# Redesigning a minibinder for a Bacteroidota thioredoxin domain-containing protein

Our target is a thioredoxin domain-containing protein from Bacteroidota.

Target sequence: MKGIVLLVLSWTLFSLCNAQTSLPEIRVKTTNGKEIKLSDFAKSGKPLVISFWATWCNPCLEELEAIADCYESWKKKCDFEFLAISIDDSRSSGKVKSVASGKRWPFKVLIDENQEIMKAMNVSEVPFCFIINKKGVAVYRHSGYIPGDEITLLKEIKKVSNE

Starting minibinder: SETLKLIIINFILTIMNIILEMMMKKVKKEMKEERKKGNGKESKKRQMELMMIYRKLEEKQNQIMRILPKVQIILIKKLLKLL

Folding the sequences together gives this model.
Amino acid sequence: MKGIVLLVLSWTLFSLCNAQTSLPEIRVKTTNGKEIKLSDFAKSGKPLVISFWATWCNPCLEELEAIADCYESWKKKCDFEFLAISIDDSRSSGKVKSVASGKRWPFKVLIDENQEIMKAMNVSEVPFCFIINKKGVAVYRHSGYIPGDEITLLKEIKKVSNE
Amino acid sequence: SETLKLIIINFILTIMNIILEMMMKKVKKEMKEERKKGNGKESKKRQMELMMIYRKLEEKQNQIMRILPKVQIILIKKLLKLL
Repeated sequence: MKGIVLLVLSWTLFSLCNAQTSLPEIRVKTTNGKEIKLSDFAKSGKPLVISFWATWCNPCLEELEAIADCYESWKKKCDFEFLAISIDDSRSSGKVKSVASGKRWPFKVLIDENQEIMKAMNVSEVPFCFIINKKGVAVYRHSGYIPGDEITLLKEIKKVSNE
Repeated sequence: SETLKLIIINFILTIMNIILEMMMKKVKKEMKEERKKGNGKESKKRQMELMMIYRKLEEKQNQIMRILPKVQIILIKKLLKLL
């Protein structure tokens, strides 16, 4: 009886740790070249939204513009952090900065120059987004963009915020 | 018993999550192959069909991602009490 309980407990703990997508312990650059630790954003005590994008990805730009247009309204409705993580390589880092500033995006933009974060989170294409809960665990994932998907994203942010 | 129900649910949801991940990878591979065929009306129709299948799998996986950790935490607490 105690042996069976220990086996199930061990398996459940192993499954909980290995089945969960979490933020990797990776440093990432801002558009100004400043390195920051990605995992620090998960420790803020509020949901974290991560949107993977690239300058060459028209659906990504469409999604981020739609979010930018609604961003202040979303911030009034719930408390969350938003990171737009570019997968453009180091040769395009200036372009990433130029696109983000030219469009006057209100959220933080980071650059995953070697696609280390993208690979660690098992993301193969852009657009791709996650919602990371207050415990640093991914509880929502979504691939691609169709107009209106941002409305669903806000609903999911609210669900996670109320947990 | 309630603990036994949680063990069964944890097992089923874990297996379902693995199967969903495998199916989503397969659908993504088919979507990539279909995009290589070009942008004719038949190819675009197939690409949309594959995207709709992917979206349904993704919705189910998102439901599991929300529920499974909660079940596992409750189960861990109950198992610790049995020790």

Every structure here is a model, and every statement about binding is a prediction drawn from the modeled interface, not a measurement.

## I18Q

We begin with Ile18, in the binder's first helix, which has no lasting contact with the target. With glutamine here, the variant is expected to bind about as well as the starting design, which remains our current lead. Gln18 finds no partner either, so the interface probably takes little notice of this position.

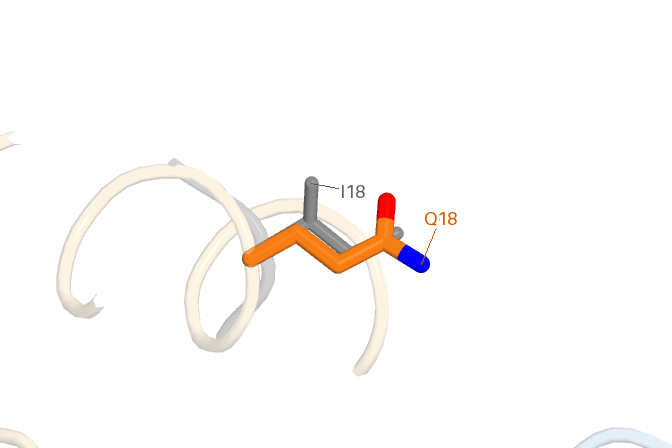
The I18Q replacement, with no target residue near enough to draw; close-ups show the old side chain in gray, the new one in orange and target residues in blue. Each close-up shows one of several predicted models, with close polar atoms joined by dashes; the text follows the consensus of the predictions, so the two can differ.

## R55H/L83A

In the binder's second helix, Arg55 lies against the target's His142 and forms a salt bridge with its Asp149. The binder's terminal Leu83 rests on target Val5 and Leu6, and its backbone hydrogen-bonds to target Lys2. Predicted binding is essentially unchanged, and we keep the current lead. His55 still meets His142 but gives up the salt bridge, while Ala83 only grazes the target. The lost interactions appear dispensable here.

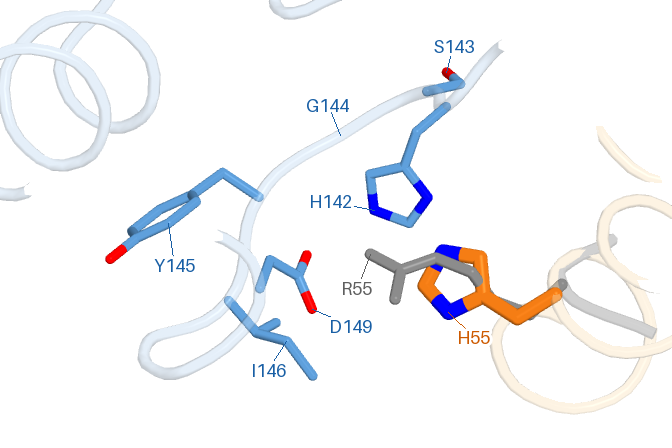
R55H beside target residues including His142, Ile146 and Asp149.

## P69V

Pro69, within the binder's second helix, just brushes the target's Leu16 and Gln20. The valine variant is expected to be a weaker binder, so we leave it. Val69 sits loosely near target Asn133, Val137 and Val139, and binder Arg55 and Met65 lose their packing against target His142 and Arg141, respectively. Proline tends to bend a helix, and that bend may help seat this one.

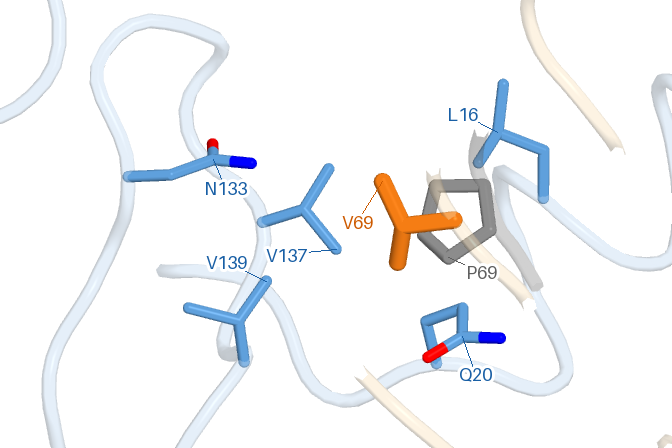
P69V among the target's Leu16, Gln20, Asn133, Val137 and Val139.

## N10K/Y54K

Asn10, in the binder's first helix, skims target Trp11 and Thr12, while Tyr54, in the second, leans on target Ser143. Here we expect a weaker binder, and the current lead stands.

Yet both lysines find partners. Lys10 lies along Trp11 and Thr12 and hydrogen-bonds to target Ser15, and Lys54 bonds with target Glu125 and Ser143. Meanwhile, binder Lys28 loses its hydrogen bond to Ser143, and binder Glu58 trades one with target His142 for one with Ser143. The new contacts may come at the expense of better ones, though we cannot separate the replacements.

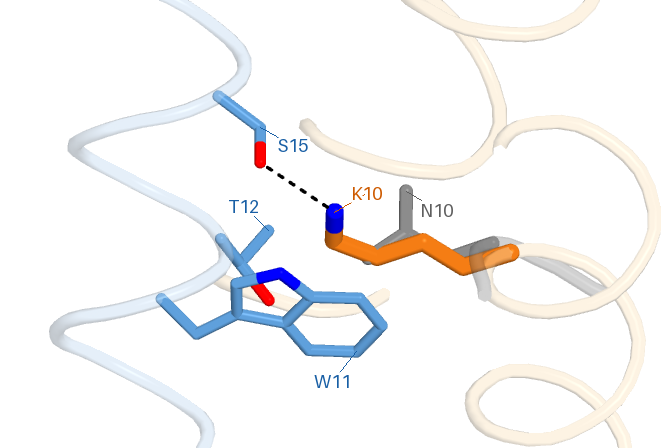
N10K next to the target's Trp11, Thr12 and Ser15.

## E21I/P69D

The binder's Glu21, in the first helix, forms a salt bridge with target Arg141, and its Pro69 lightly touches target Leu16 and Gln20. A much weaker binder is expected from this pair, and we discard it. The model cannot place the binder reliably at all. Isoleucine cannot pair with arginine's charge, and aspartate, like valine, lacks proline's ring, so either replacement could be responsible.

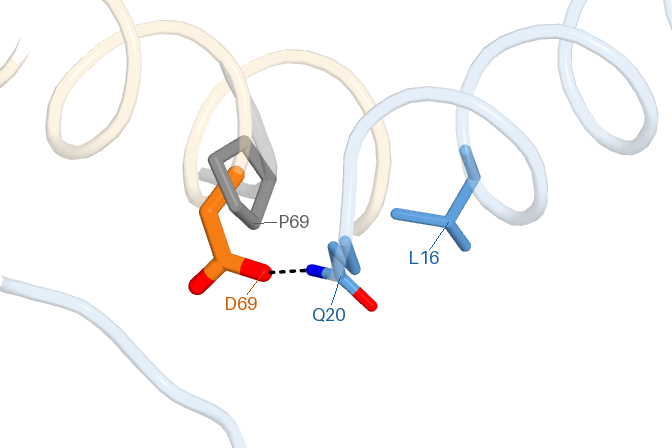
P69D with the target's Leu16 and Gln20.

## L80V

Near the end of the binder's second helix, Leu80 rests against target Leu9. Shortening it to valine leaves expected binding about where it was, and the current lead stays. Val80 still reaches Leu9, so a smaller hydrophobic side chain seems to serve equally well.

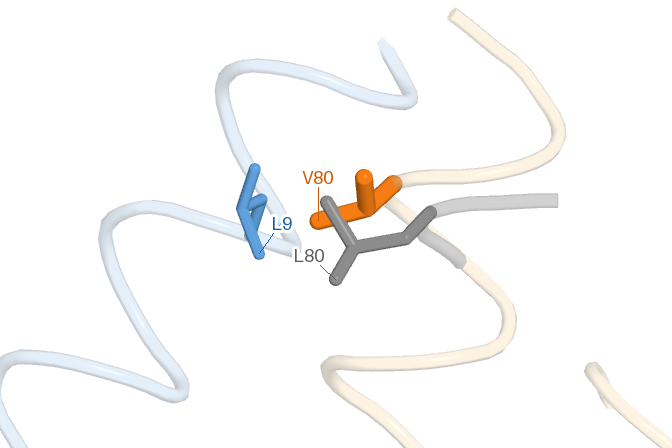
L80V beside the target's Leu9.

## I7A

Early in the binder's first helix, Ile7 sits against target Val8. The alanine variant is expected to be a stronger binder, and it becomes the current lead. Ala7 hardly reaches Val8, and no new contact explains the gain. Alanine does suit a helix better than isoleucine, but that is only a possible reason.

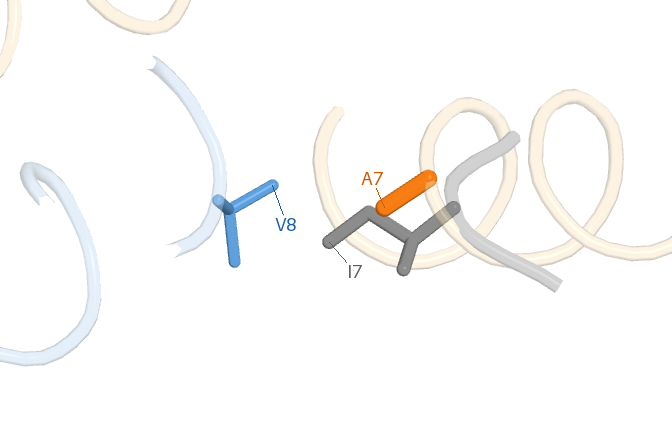
I7A beside the target's Val8.

## T14Q/I73E

Thr14, in the binder's first helix, contacts target Trp11, while Ile73, in the second, has no regular partner. Together these replacements are expected to make a stronger binder, so we carry both forward alongside Ala7.

Gln14 now lies against target Ala19, and Glu73 forms a salt bridge with target Lys135. The binder also settles into a different position: its Met24 comes to rest on target Arg141, its Gln72 and Ile76 leave target Thr12, and Ile76 leaves target Leu9 too. The new charge pair may favor this arrangement, though this variant alone cannot apportion the credit.

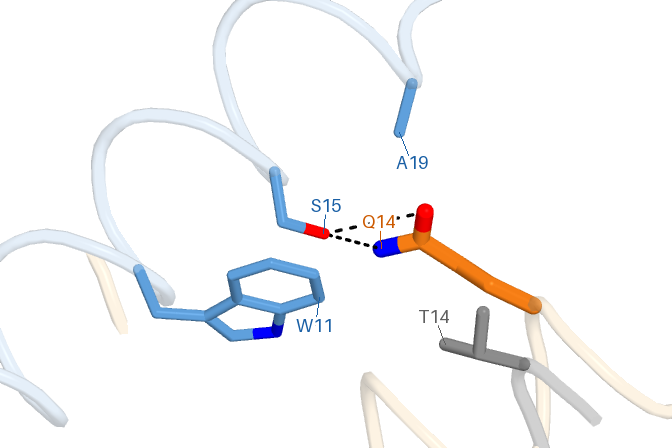
T14Q near the target's Trp11, Ser15 and Ala19.

## M24T/K25Q

Now take neighbors in the binder's first helix: Met24, which lies against target Arg141, and Lys25, which grazes target Asn122. This variant is expected to be a far weaker binder and is dropped. Neither new residue holds a contact, and the binder moves. Its Lys28 loses packing with target Glu125 and a hydrogen bond to target Ser143, and its Tyr54 loses a hydrogen bond to Arg141. Threonine may be too short to support the arginine, although the second replacement clouds that reading.

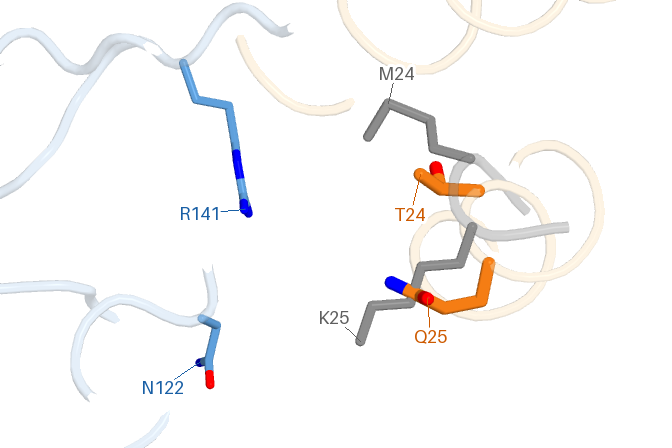
M24T/K25Q with the target's Asn122 and Arg141.

## F11L

Phe11, in the binder's first helix, lies against the target's Trp11. With leucine we expect a binder of similar strength, so we retain phenylalanine. Leu11 meets the same tryptophan, which suggests that this contact needs no aromatic ring from the binder.

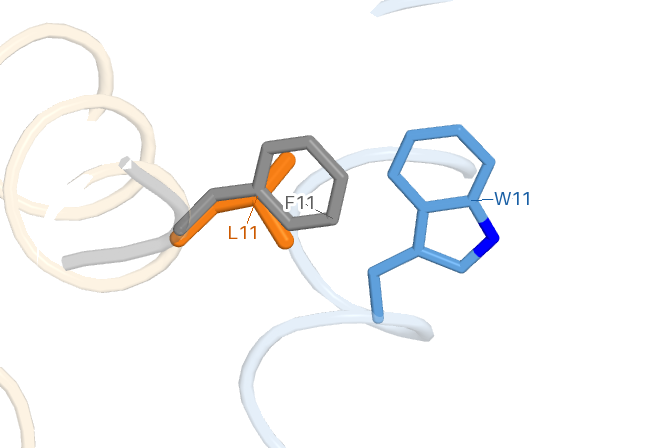
F11L against the target's Trp11.

## K32E/E58F

The binder's Lys32, in the first helix, only skims target Glu125. Its Glu58, in the second, nestles against target Arg141 and His142, forming a salt bridge with the arginine and hydrogen bonds to the histidine and the backbone of target Ser143. The expected result is a much weaker binder, which we set aside. No dependable bound arrangement emerges. Phenylalanine cannot make those polar bonds, and Glu32 could repel Glu125, so both are suspects.

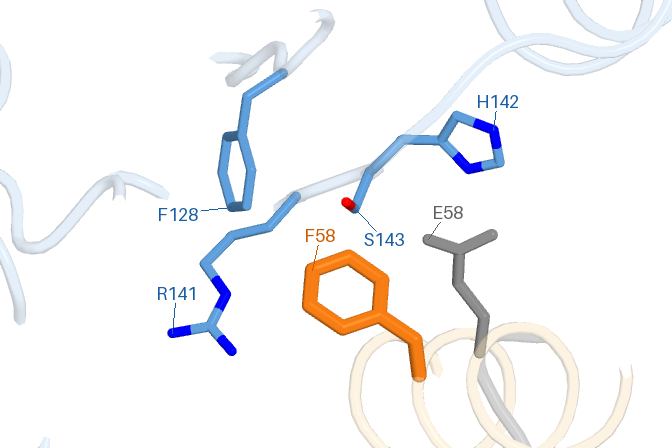
E58F among the target's Phe128, Arg141, His142 and Ser143.

## A7E/F11L

Back in the binder's first helix, Ala7 brushes target Thr12 and Phe11 rests on target Trp11. We expect neither a stronger nor a weaker binder from this pair, and the current lead holds. Glu7 gains a hydrogen bond to Thr12, while Leu11 this time has no consistent contact. The effects may cancel, or both may be small; either way, position 7 evidently need not be tiny.

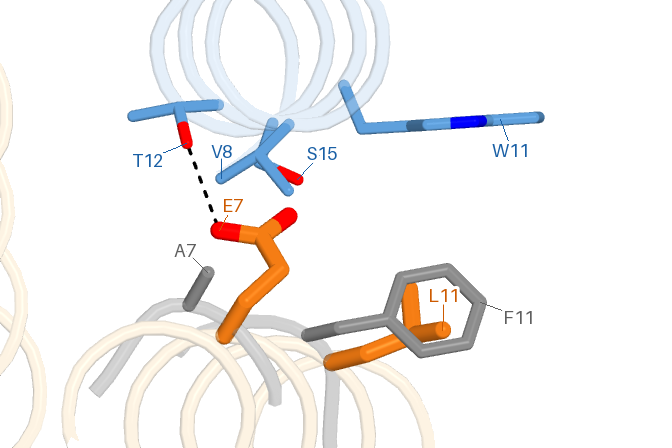
A7E/F11L near the target's Val8, Trp11, Thr12 and Ser15.

## E73I

Next, binder Glu73, which pairs with target Lys135, reverts to isoleucine while Gln14 stays. This variant is expected to be a far weaker binder, so we keep the glutamate. Ile73 merely grazes target Leu16, and the binder slides, with its Gln72 returning to target Thr12 and its Met24 and Tyr54 letting go of target Arg141.

Here we have isolated one half of T14Q/I73E. Gln14 is not enough by itself, and the salt bridge from Glu73 probably holds the binder where it engages Arg141 more fully.

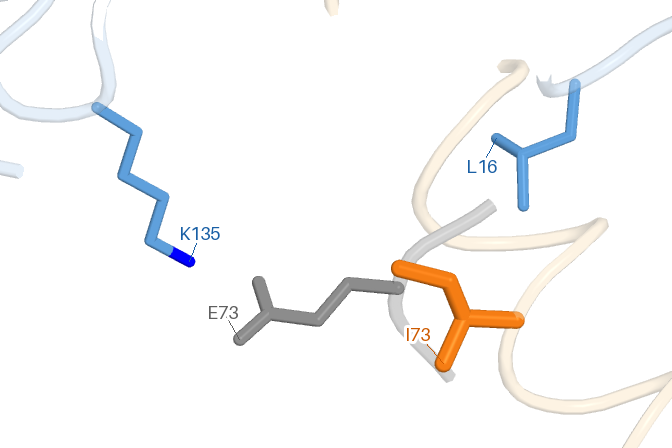
E73I with the target's Leu16 and Lys135.

## E58P

This variant changes only Glu58, the binder's link to target Arg141, His142 and the Ser143 backbone. With proline, a much weaker binder is expected, and the current lead remains. The model offers no trustworthy placement. Proline has no carboxylate to accept those bonds, and it may distort the helix as well.

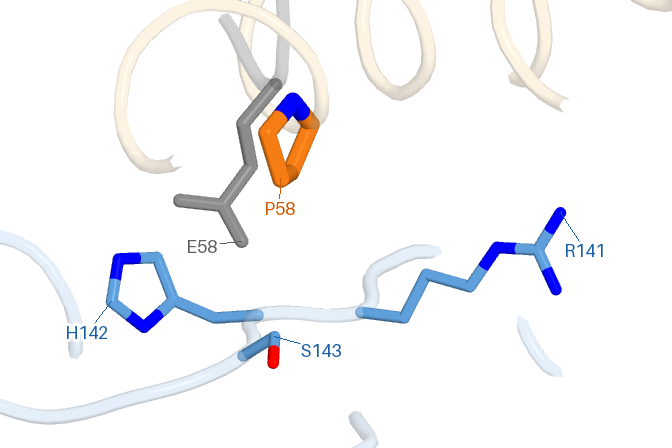
E58P facing the target's Arg141, His142 and Ser143.

## E58R

What about arginine in place of binder Glu58, with its bonds to target Arg141, His142 and Ser143? We expect a far weaker binder and do not adopt it. Again, the position of the binder is left uncertain. Arginine is comfortable in a helix, so the likelier trouble is a long, positive side chain facing Arg141, with nothing to accept the target's hydrogen bonds.

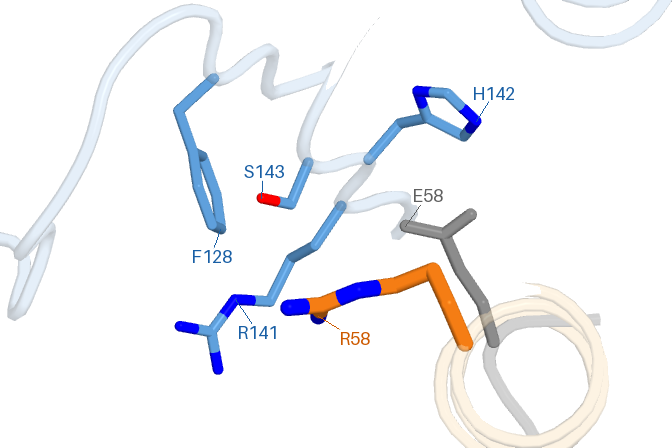
E58R among the target's Phe128, Arg141, His142 and Ser143.

## M24F/L75Q

The binder's Met24 rests on target Arg141, and its Leu75, in the second helix, on target Thr12. This combination is expected to be a much weaker binder, and we pass over it. Gln75 keeps its contact and adds a hydrogen bond to Thr12, but Phe24 finds no stable partner. The binder moves, and its Lys28 and Tyr54 lose the same interactions as in M24T/K25Q. That shared pattern suggests methionine's flexible chain fits where neither a short branch nor a rigid ring does, although position 24 never changes alone.

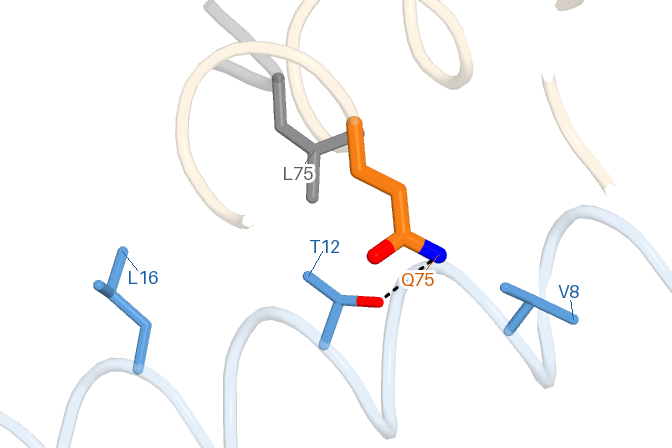
L75Q near the target's Val8, Thr12 and Leu16.

## E58D

Aspartate keeps the charge with which binder Glu58 engages target Arg141, His142 and Ser143, but is one carbon shorter. The prediction is a far weaker binder, so Glu58 stays. Asp58 only just reaches Arg141 and His142, and the binder's Met24, Tyr54 and Gln61 all lose their hold on the arginine. The site apparently needs a negative charge delivered at glutamate's length.

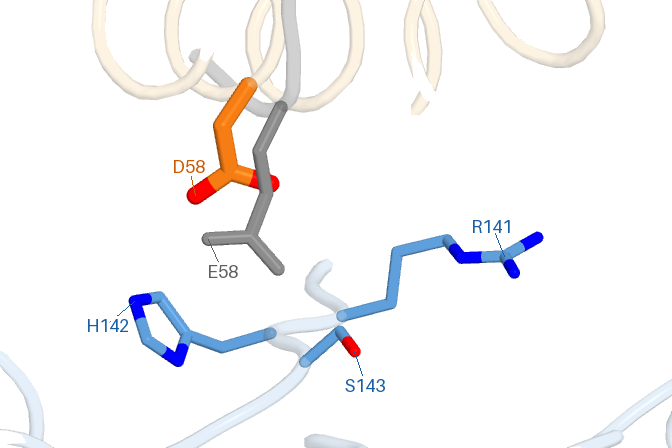
E58D facing the target's Arg141, His142 and Ser143.

## F11L/L82F

Binder Phe11 contacts target Trp11, and binder Leu82, at the end of the second helix, skims target Leu9. A comparable binder is expected, which leaves the current lead in place. Leu11 keeps the tryptophan contact, while Phe82 makes no lasting one, so the extra bulk seems to go unused.

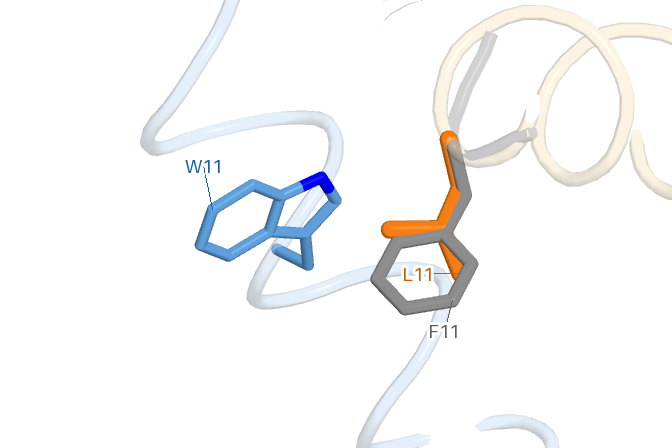
F11L beside the target's Trp11.

## What this target wants

Our best design carries I7A/T14Q/I73E and is expected to be a much stronger binder than the starting one, with a confidently modeled interface.

Final minibinder: SETLKLAIINFILQIMNIILEMMMKKVKKEMKEERKKGNGKESKKRQMELMMIYRKLEEKQNQIMRILPKVQEILIKKLLKLL

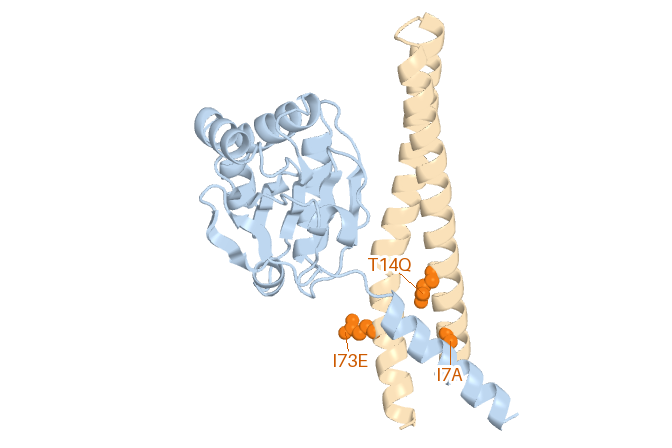
The whole final complex, with the target in pale blue, the binder in pale orange and the side chains that differ from the start as orange spheres.

The predictions favor a binder built around the target's strand from Val139 to Ser143, especially Arg141. The clearest requirement is glutamate at binder position 58, where even aspartate falls short. Around it, the binder's Glu21 adds a salt bridge to Arg141, Tyr54 and Gln61 add hydrogen bonds, Asn62 bonds to the arginine's backbone, and Met24 and Met65 supply flexible, hydrophobic packing. Of these, positions 21, 24 and 54 change only in pairs, and the others are untested.

The predictions also favor glutamate at binder position 73, opposite target Lys135, and proline at 69, now against target Val137. Further charge pairs join binder Lys28 to target Glu125, binder Arg66 to target Glu156 and Glu163, and binder Lys70 to Glu163, though no variant tests them directly.

Contacts with the target's N-terminal helix look more forgiving. Alanine is preferred to isoleucine at binder position 7, and the replacements at 11, 80, 82 and 83 make little predicted difference. What the predictions advise against is shortening, neutralizing or reversing the acid at 58, removing the one at 73, or gaining contacts at the edge while loosening the network around the target's Arg141.